The target is an ArsR family transcriptional regulator from Bacillales.

Target sequence: MDSSAPKHDVFQAIADPTRRKLLQLLADQELPVTVISGHFPMSRTAVSKHLRILAEAGLVKDRKIGREVRYRLDPDPLLELKRWLAYYDRYWDNKLSMLQHYVESSGDSGRSEGNVGMQEQSDSSEE

Starting nanobody, numbered sequentially rather than by an antibody scheme: DVQLVESGGGLVQPGGSLRLSCAASESIASIGVMAWYRQGPGEQRELVAVIWSLGDDDYADSVKGRFTISRDNAKNMVYLLMSNLRPEDTAVYYCNRIPTGPWGQGTQVTVSS

Structure prediction before any mutation:
């Protein structure tokens, strides 16, 4: 309660499979802790600890309504993950974009040929 | 609310197999997390299996290794393949979204001992 979570340490927050499932559960709905914990094979206290870790990363927000504490997804910190992955999109997403670009500029094939060096080789994906 | 219709139940011998089906009135891809529950006579409904939006599945300890949950988003179907059935598995089985909406009629599974 005492320390503010590291803002935008989203990678650590989602490394745990339980926390990724918690985010899936909250994707379209705000839910009380009692409902959330009913879907996991662990104590309500353990679920609350996971929710606190997510909250410290900004991925969920809580609010009190009457006697209940409810959680909702805040997707803003996921933009950091999206940006991080964008550096690696060259391996996957360019195929469709390159095809569409080639079709739209088929009378001028220089751009497709000029992009050969920008097509990423698999040699940079050593894992 | 999404409408869910369970089917595939029946009478089966111990050790037998059965596949339950759940037809959804809406796209289950947009619903997200789906699950099977069961309720024996005079008992509370209990969670049996969950299939998460991104494909993971989880099971109650009592059915782990014997039951398999799956989904077919194109057909709007969720399935529960039950193998090595035991008399303790006798119950009305329900599918639902998570968090749960209204319950359907369920499908009766009876494992005769």
């Amino acid at each position: 309660m005492d320390s503010s979570a590291p803002k935008h340490d989203v990678f650590q927050a989602i490394a745990d499979p339980t926390r990724r499932k918690l985010l899936q559960l909250l994707a379209d709905q705000e839910l009380p802790v009692t409902v959330i914990s009913g879907h996991f094979p662990m104590s309500r206290t353990a679920v609350s600890k996971h929710l606190r870790i997510l909250a410290e990363a900004g991925l969920v927000k809580d609010r009190k309504i009457g006697r209940e504490v409810r959680y909702r997804l805040d997707p803003d910190p996921l933009l950091e993950l999206k940006r991080w992955l964008a550096y690696y999109d060259r391996y996957w997403d360019n195929k469709l974009s390159m095809l569409q670009h080639y079709v739209e500029s088929s009378g001028d094939s220089g751009r497709s040929e000029g992009n050969v060096g920008m097509q990423e080789q698999s040699d940079s994906s050593e894992e | 609310d999404v409408q869910l219709v369970e089917s595939g139940g029946g009478l089966v011998q111990p050790g037998g197999s059965l596949r339950l089906s759940c037809a959804a009135s809406e796209s289950i891809a947009s619903i997200g997390v789906m699950a099977w529950y069961r309720q024996g006579p005079g008992e509370q409904r209990e969670l049996v299996a969950v299939i998460w939006s991104l494909g993971d599945d989880d099971y109650a300890d009592s059915v782990k290794g014997r039951f398999t949950i799956s989904r077919d988003n194109a057909k709007n179907m969720v399935y529960l393949l039950m193998s090595n059935l035991r008399p303790e598995d006798t119950a009305v089985y329900y599918c639902n979204r998570i968090p749960t909406g209204p319950w359907g009629q369920g499908t009766q599974v009876t494992v005769s001992s």

All structures and binding outcomes described here are computational predictions, and none has been measured.

## Candidate 1: R97T

The swap R97T, in the binder's CDR3, leaves the score essentially unchanged. Neither the starting design nor this candidate can be placed reliably on the target, so there are no contacts by which to judge the loss of the arginine. The starting design remains the current lead.

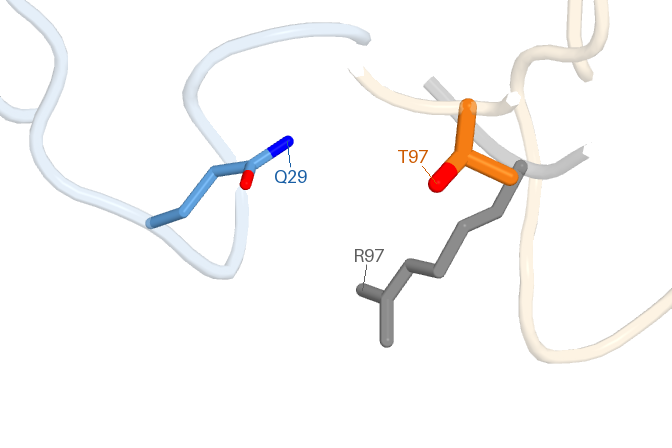
R97T is shown near target Q29, with the old side chain in gray, the new one in orange and the target in blue. Each close-up shows one of several predicted models, with close polar atoms joined by dashes; only those that persist from model to model count as bonds in the text.

## Candidate 2: P99G

With P99G, also in CDR3, the nanobody is a better predicted binder. It now adopts a defined position on the target, in which G99 just grazes target H39. So faint a contact is unlikely to explain the gain; more plausibly, exchanging rigid proline for flexible glycine lets the loop fit the surface. This candidate becomes the current lead.

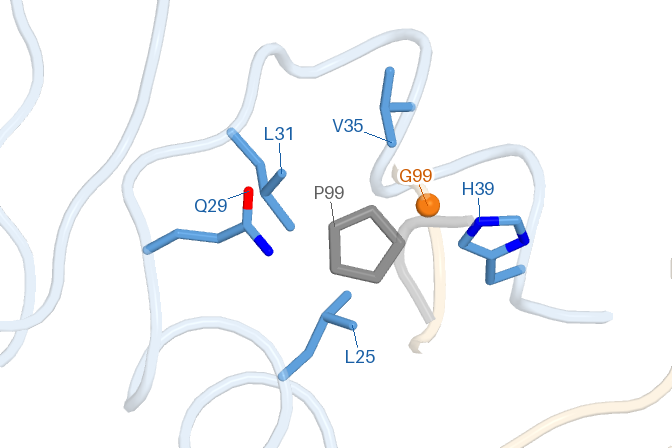
P99G is shown with target L25, Q29, L31, V35 and H39.

## Candidate 3: L54K

The CDR2 swap L54K is strongly disfavored by the calculation. In the current lead, L54 rests against Q24 on a target helix and hydrogen-bonds to it through the backbone. Lysine could in principle keep that bond, yet no reliable binding mode remains, which suggests that a flexible, charged side chain is a poor substitute for leucine's nonpolar surface. L54 stays.

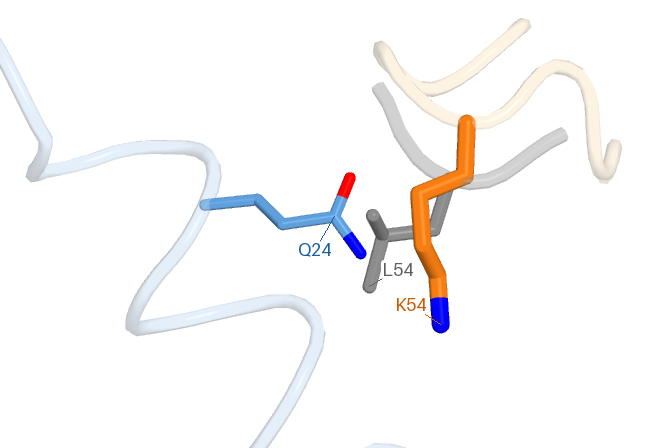
L54K is shown beside target Q24.

## Candidate 4: W52K

Introducing W52K in CDR2 gives a far poorer predicted binder. The tryptophan lies across target K21, Q24 and L25 on the helix and reaches F40 in a loop, whereas the lysine candidate finds no settled position. Lysine lacks the broad ring that spans these residues, and its charge may be repelled by target K21. The swap is dropped.

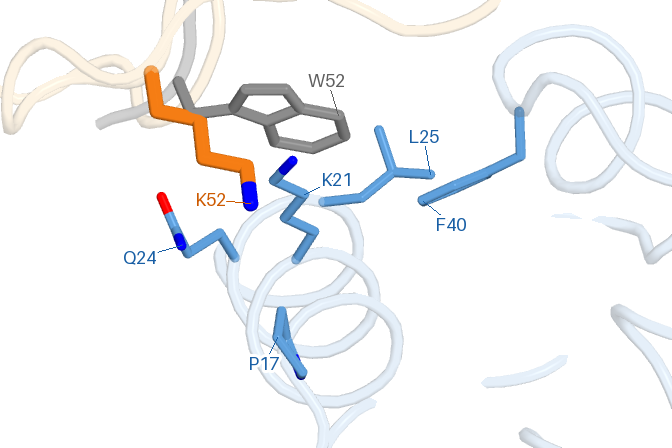
W52K is overlaid on the earlier design's pose, among target P17, K21, Q24, L25 and F40.

## Candidate 5: D56F

The modelled interface deteriorates sharply with D56F, in CDR2. Binder D56 sits against target K21, placing a negative side chain near a positive one, although no salt bridge is seen. With phenylalanine, the arrangement of the complex becomes uncertain. Lost charge complementarity, added bulk or both could be responsible, and the aspartate is retained.

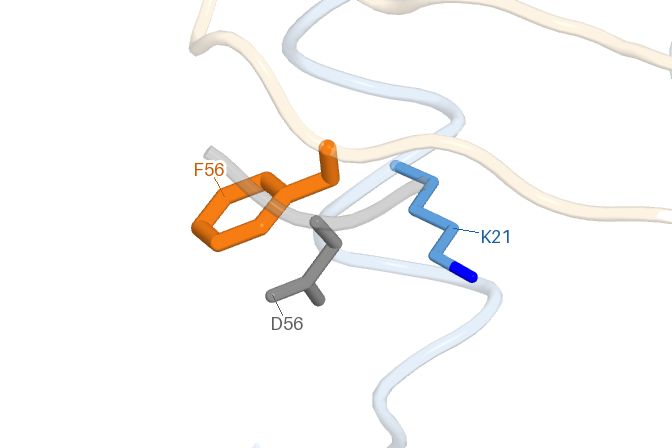
D56F is shown next to target K21.

## Candidate 6: W52L and S53G

Together, the CDR2 swaps W52L and S53G are far inferior by the score. The current lead uses W52 to cover target K21, Q24, L25 and F40, and the S53 backbone to hydrogen-bond to target Q24; the candidate has no dependable placement. Leucine offers less surface and glycine may loosen the loop, but their effects cannot be separated. Neither is kept.

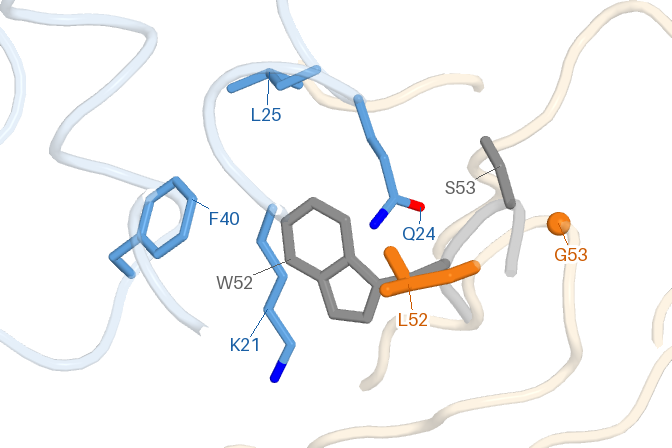
W52L and S53G are overlaid on the earlier design's pose, with target K21, Q24, L25 and F40.

## Candidate 7: V50T

The calculation favors V50T, at the start of CDR2. Threonine preserves valine's branched shape while replacing a methyl group with a hydroxyl. Neither residue makes a persistent contact with the target in these models, so the contacts do not explain the gain. The current lead now carries P99G and V50T.

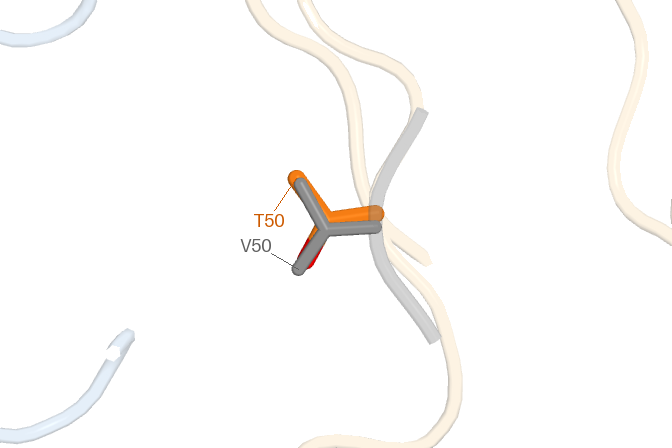
V50T is shown with no target residue close enough to be drawn.

## Candidate 8: I31L

In CDR1, I31L yields neither a better nor a poorer predicted binder. Both isomers merely brush D28 in a target loop, and moving a methyl branch probably matters little at so peripheral a position. The current lead keeps I31.

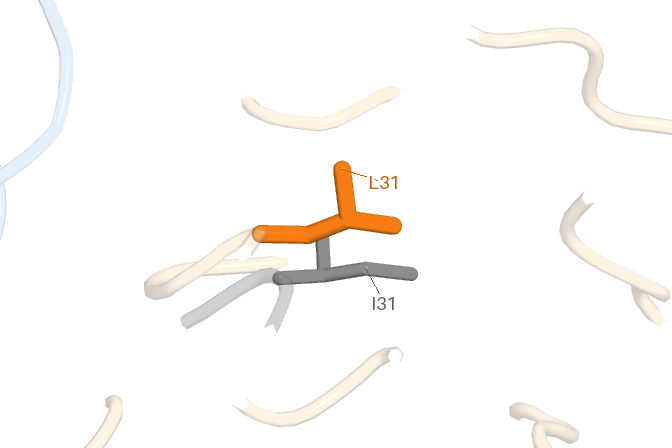
I31L is shown without target residues, as none lies near enough to be drawn.

## Candidate 9: I98D

The candidate bearing I98D in CDR3 is expected to be a much weaker binder. I98 nestles against target L25 and H39, and with aspartate the nanobody no longer docks convincingly. Burying a carboxylate beside a leucine means stripping away its water with little in return, a likely reason for the loss. The swap is discarded.

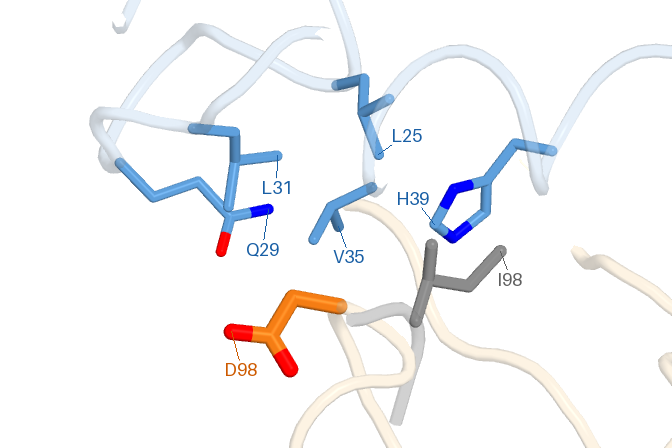
I98D is shown among target L25, Q29, L31, V35 and H39.

## Candidate 10: L54S and G99Q

Combining L54S in CDR2 with G99Q in CDR3 gives a poorer predicted binder. L54 provides both side-chain contact and a backbone hydrogen bond to target Q24, while S54 holds no lasting contact. At binder position 99, a glancing approach to target H39 gives way to an equally light one to Q29. Losing the hold on Q24 is a plausible cause, though neither swap is tested alone. Both are set aside.

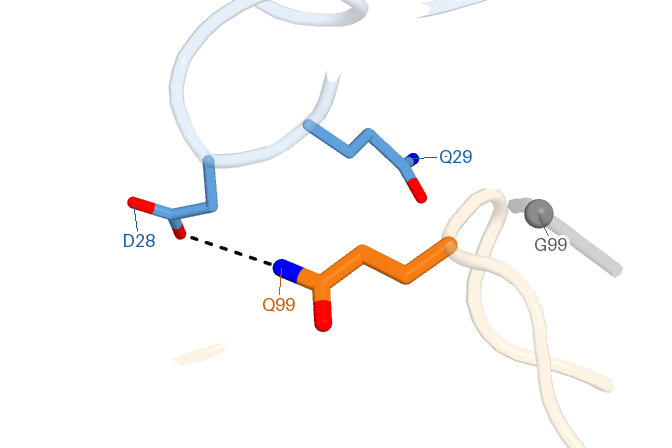
G99Q is shown near target D28 and Q29, with the old binder laid onto the new pose.

## Candidate 11: S53P

With S53P in CDR2, the modelled interface improves. The backbone hydrogen bond from S53 to target Q24 is replaced by close contact between proline and the same residue. Elsewhere, binder D56 gains a backbone hydrogen bond to target K21, and binder W52 loses contact with target L25. Proline restricts the backbone and may hold CDR2 in a shape that suits the helix. S53P joins P99G and V50T in the current lead.

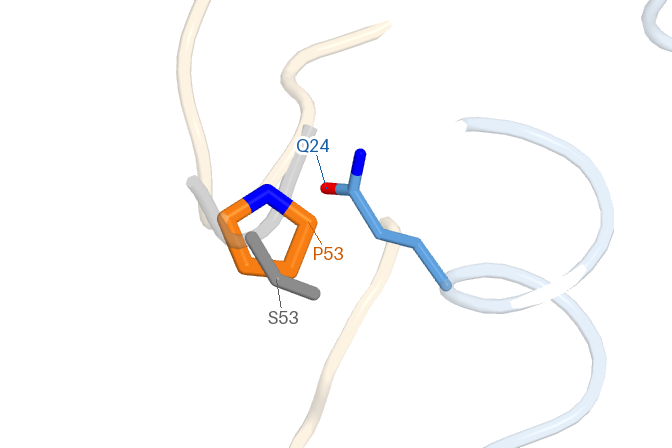
S53P is shown beside target Q24.

## Candidate 12: T50E and W52E

The CDR2 pair T50E and W52E is heavily disfavored by the calculation. In the current lead, T50 lightly touches target H39, and W52 lies against target K21, Q24 and F40. With two glutamates, no trustworthy complex emerges. The pair removes an aromatic surface and brings like charges close together, either of which might be costly. The current lead is unchanged.

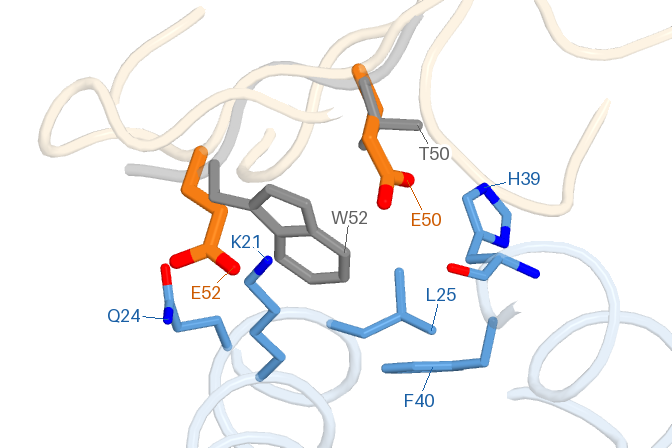
T50E and W52E are overlaid on the earlier design's pose, with target K21, Q24, L25, H39 and F40.

## Candidate 13: W52Y and I98V

A candidate with W52Y in CDR2 and I98V in CDR3 is superior by the score. Y52 keeps the contacts with target K21 and Q24, gives up F40 and adds a hydrogen bond to H39. Whereas I98 by now only skims target Q29, V35 and H39, the smaller V98 fits against L25 and H39 and forms a backbone hydrogen bond to Q29.

Binder T50 also settles against target H39, while two hydrogen bonds disappear: binder Y37 to target H39, and the backbone bond of binder D56 to target K21. A ring with a polar tip and a more compact nonpolar side chain may together seat the loops better, but neither swap can take the credit alone. Both enter the current lead.

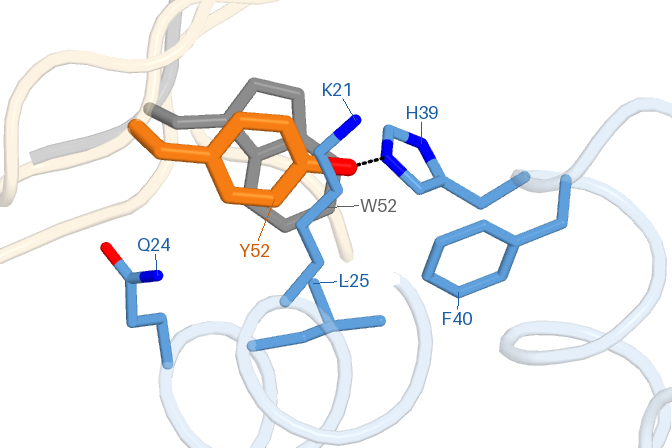
W52Y is shown among target K21, Q24, L25, H39 and F40.

## Candidate 14: Y52E

Y52E makes the nanobody a much poorer predicted binder. Tyrosine leans on target K21 and Q24 while hydrogen-bonding to H39, and glutamate leaves the binding mode unresolved. A carboxylate might seem a natural partner for target K21, but charge apparently cannot replace the flat surface of a ring here. Y52 is retained.

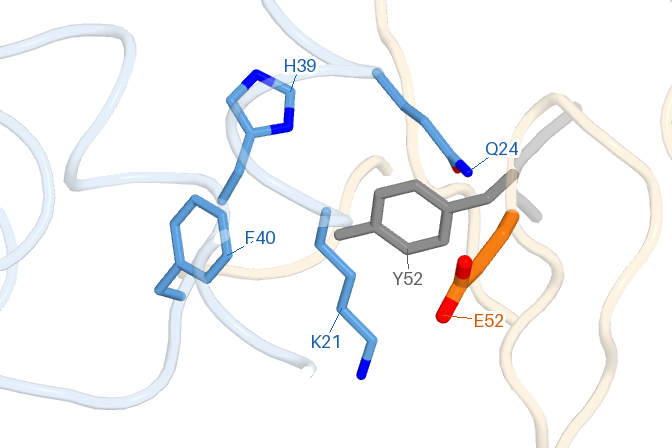
Y52E is shown with target K21, Q24, H39 and F40.

## Candidate 15: L54W

The CDR2 swap L54W proves greatly inferior by the score. Like leucine, tryptophan lies against target Q24 and keeps the backbone hydrogen bond to it. Its neighbors change, however: binder P53 loses contact with Q24, and binder D56 trades its snug fit against target K21 for a backbone hydrogen bond. The large ring may displace the loop, although these shifts only partly explain so large a loss. The current lead keeps leucine.

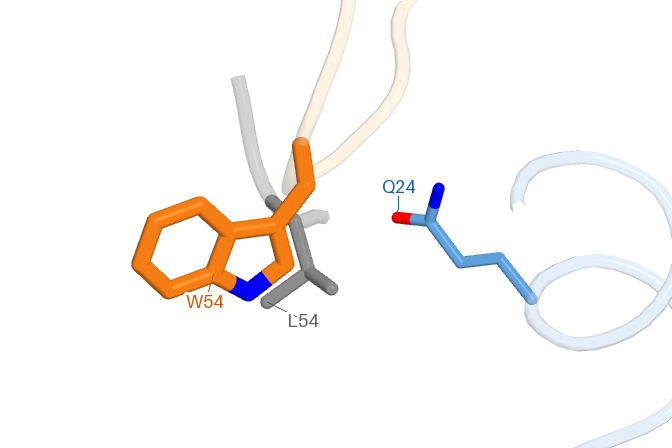
L54W is shown next to target Q24.

## Candidate 16: Y52T

With Y52T, the nanobody is expected to be a far weaker binder. The tyrosine's contacts with target K21, Q24 and H39 give way to an ill-defined complex. Threonine also carries a hydroxyl, but it is probably too short to span these residues as an aromatic side chain does. The swap is not adopted.

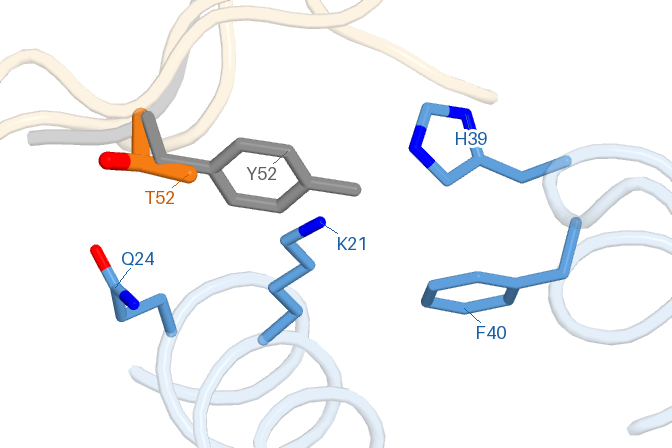
Y52T is overlaid on the earlier design's pose, with target K21, Q24, H39 and F40.

## Candidate 17: T50V

The reversion T50V in CDR2 is disfavored by the calculation. Threonine and valine both sit against target H39, so the contacts again offer no explanation. The hydroxyl may simply suit the partly polar surroundings better. Threonine has now been preferred to valine in two backgrounds, and it stays.

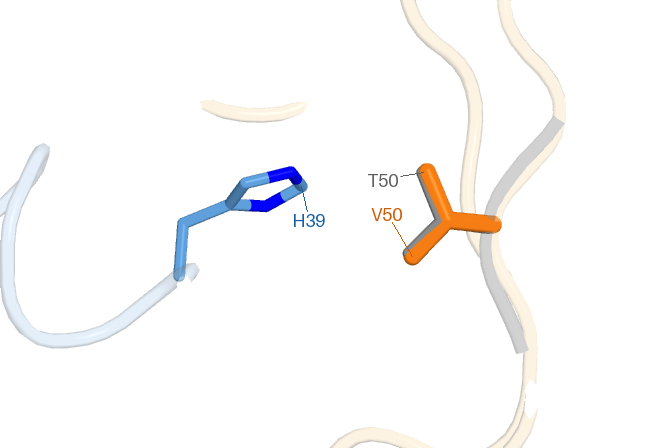
T50V is shown beside target H39.

## Candidate 18: R97T

When R97T is made in CDR3 of the current lead, the modelled interface deteriorates severely. R97 forms a salt bridge with target D28 and a hydrogen bond to its backbone, whereas T97 only brushes target H39. The surrounding contacts also rearrange. Binder V98 leaves target L25 for L31 and gains a backbone hydrogen bond to H39, and binder T100 meets target V35. Meanwhile, target H39 loses its contact with binder T50 and its hydrogen bond with binder Y52.

The new contacts apparently cannot compensate for the arginine's grip, and R97 is kept. The same swap makes little difference in the starting design, presumably because that design has no well-defined interface to lose.

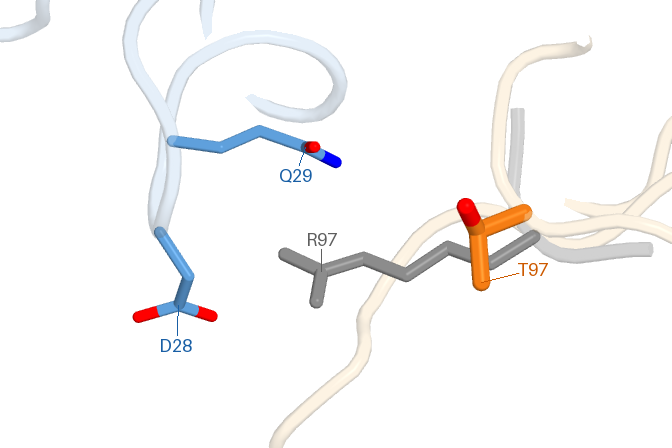
R97T is shown with target D28 and Q29.

## The resulting design

Candidate 13 is the best overall. It carries V50T, W52Y, S53P, I98V and P99G, and is a far better predicted binder than the starting nanobody, with a confidently modelled interface.

Final sequence: DVQLVESGGGLVQPGGSLRLSCAASESIASIGVMAWYRQGPGEQRELVATIYPLGDDDYADSVKGRFTISRDNAKNMVYLLMSNLRPEDTAVYYCNRVGTGPWGQGTQVTVSS

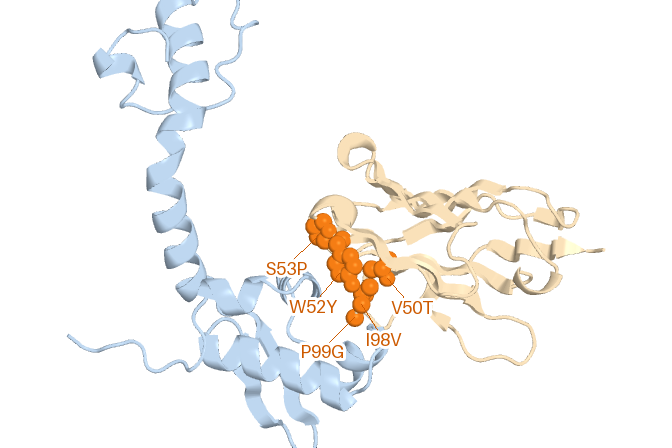
The whole final complex is shown with the target in pale blue, the binder in pale orange and the side chains that differ from the start as orange spheres.

## What the target wants from a binder

The predictions favor a binder that covers the target's helical residues K21, Q24, L25 and H39 and makes polar contacts with the loop at D28 and Q29. In CDR2, they prefer an aromatic ring at position 52, threonine at 50, proline at 53 and a medium-sized nonpolar leucine at 54. Acidic binder residues meet target K21, with D56 resting against it and D58 forming a salt bridge. Binder V33 in CDR1 contacts target Q24 and L25, and framework L47 contacts target H39, though V33, L47 and D58 are never varied.

In CDR3, the predictions favor arginine at 97 to engage target D28, a compact nonpolar residue at 98 to meet target L25 and H39, and glycine over proline at 99. They disfavor charged or small side chains at 52, lysine or tryptophan at 54, phenylalanine at 56, aspartate at 98 and, once the interface is established, replacing the arginine at 97 with a short residue such as threonine.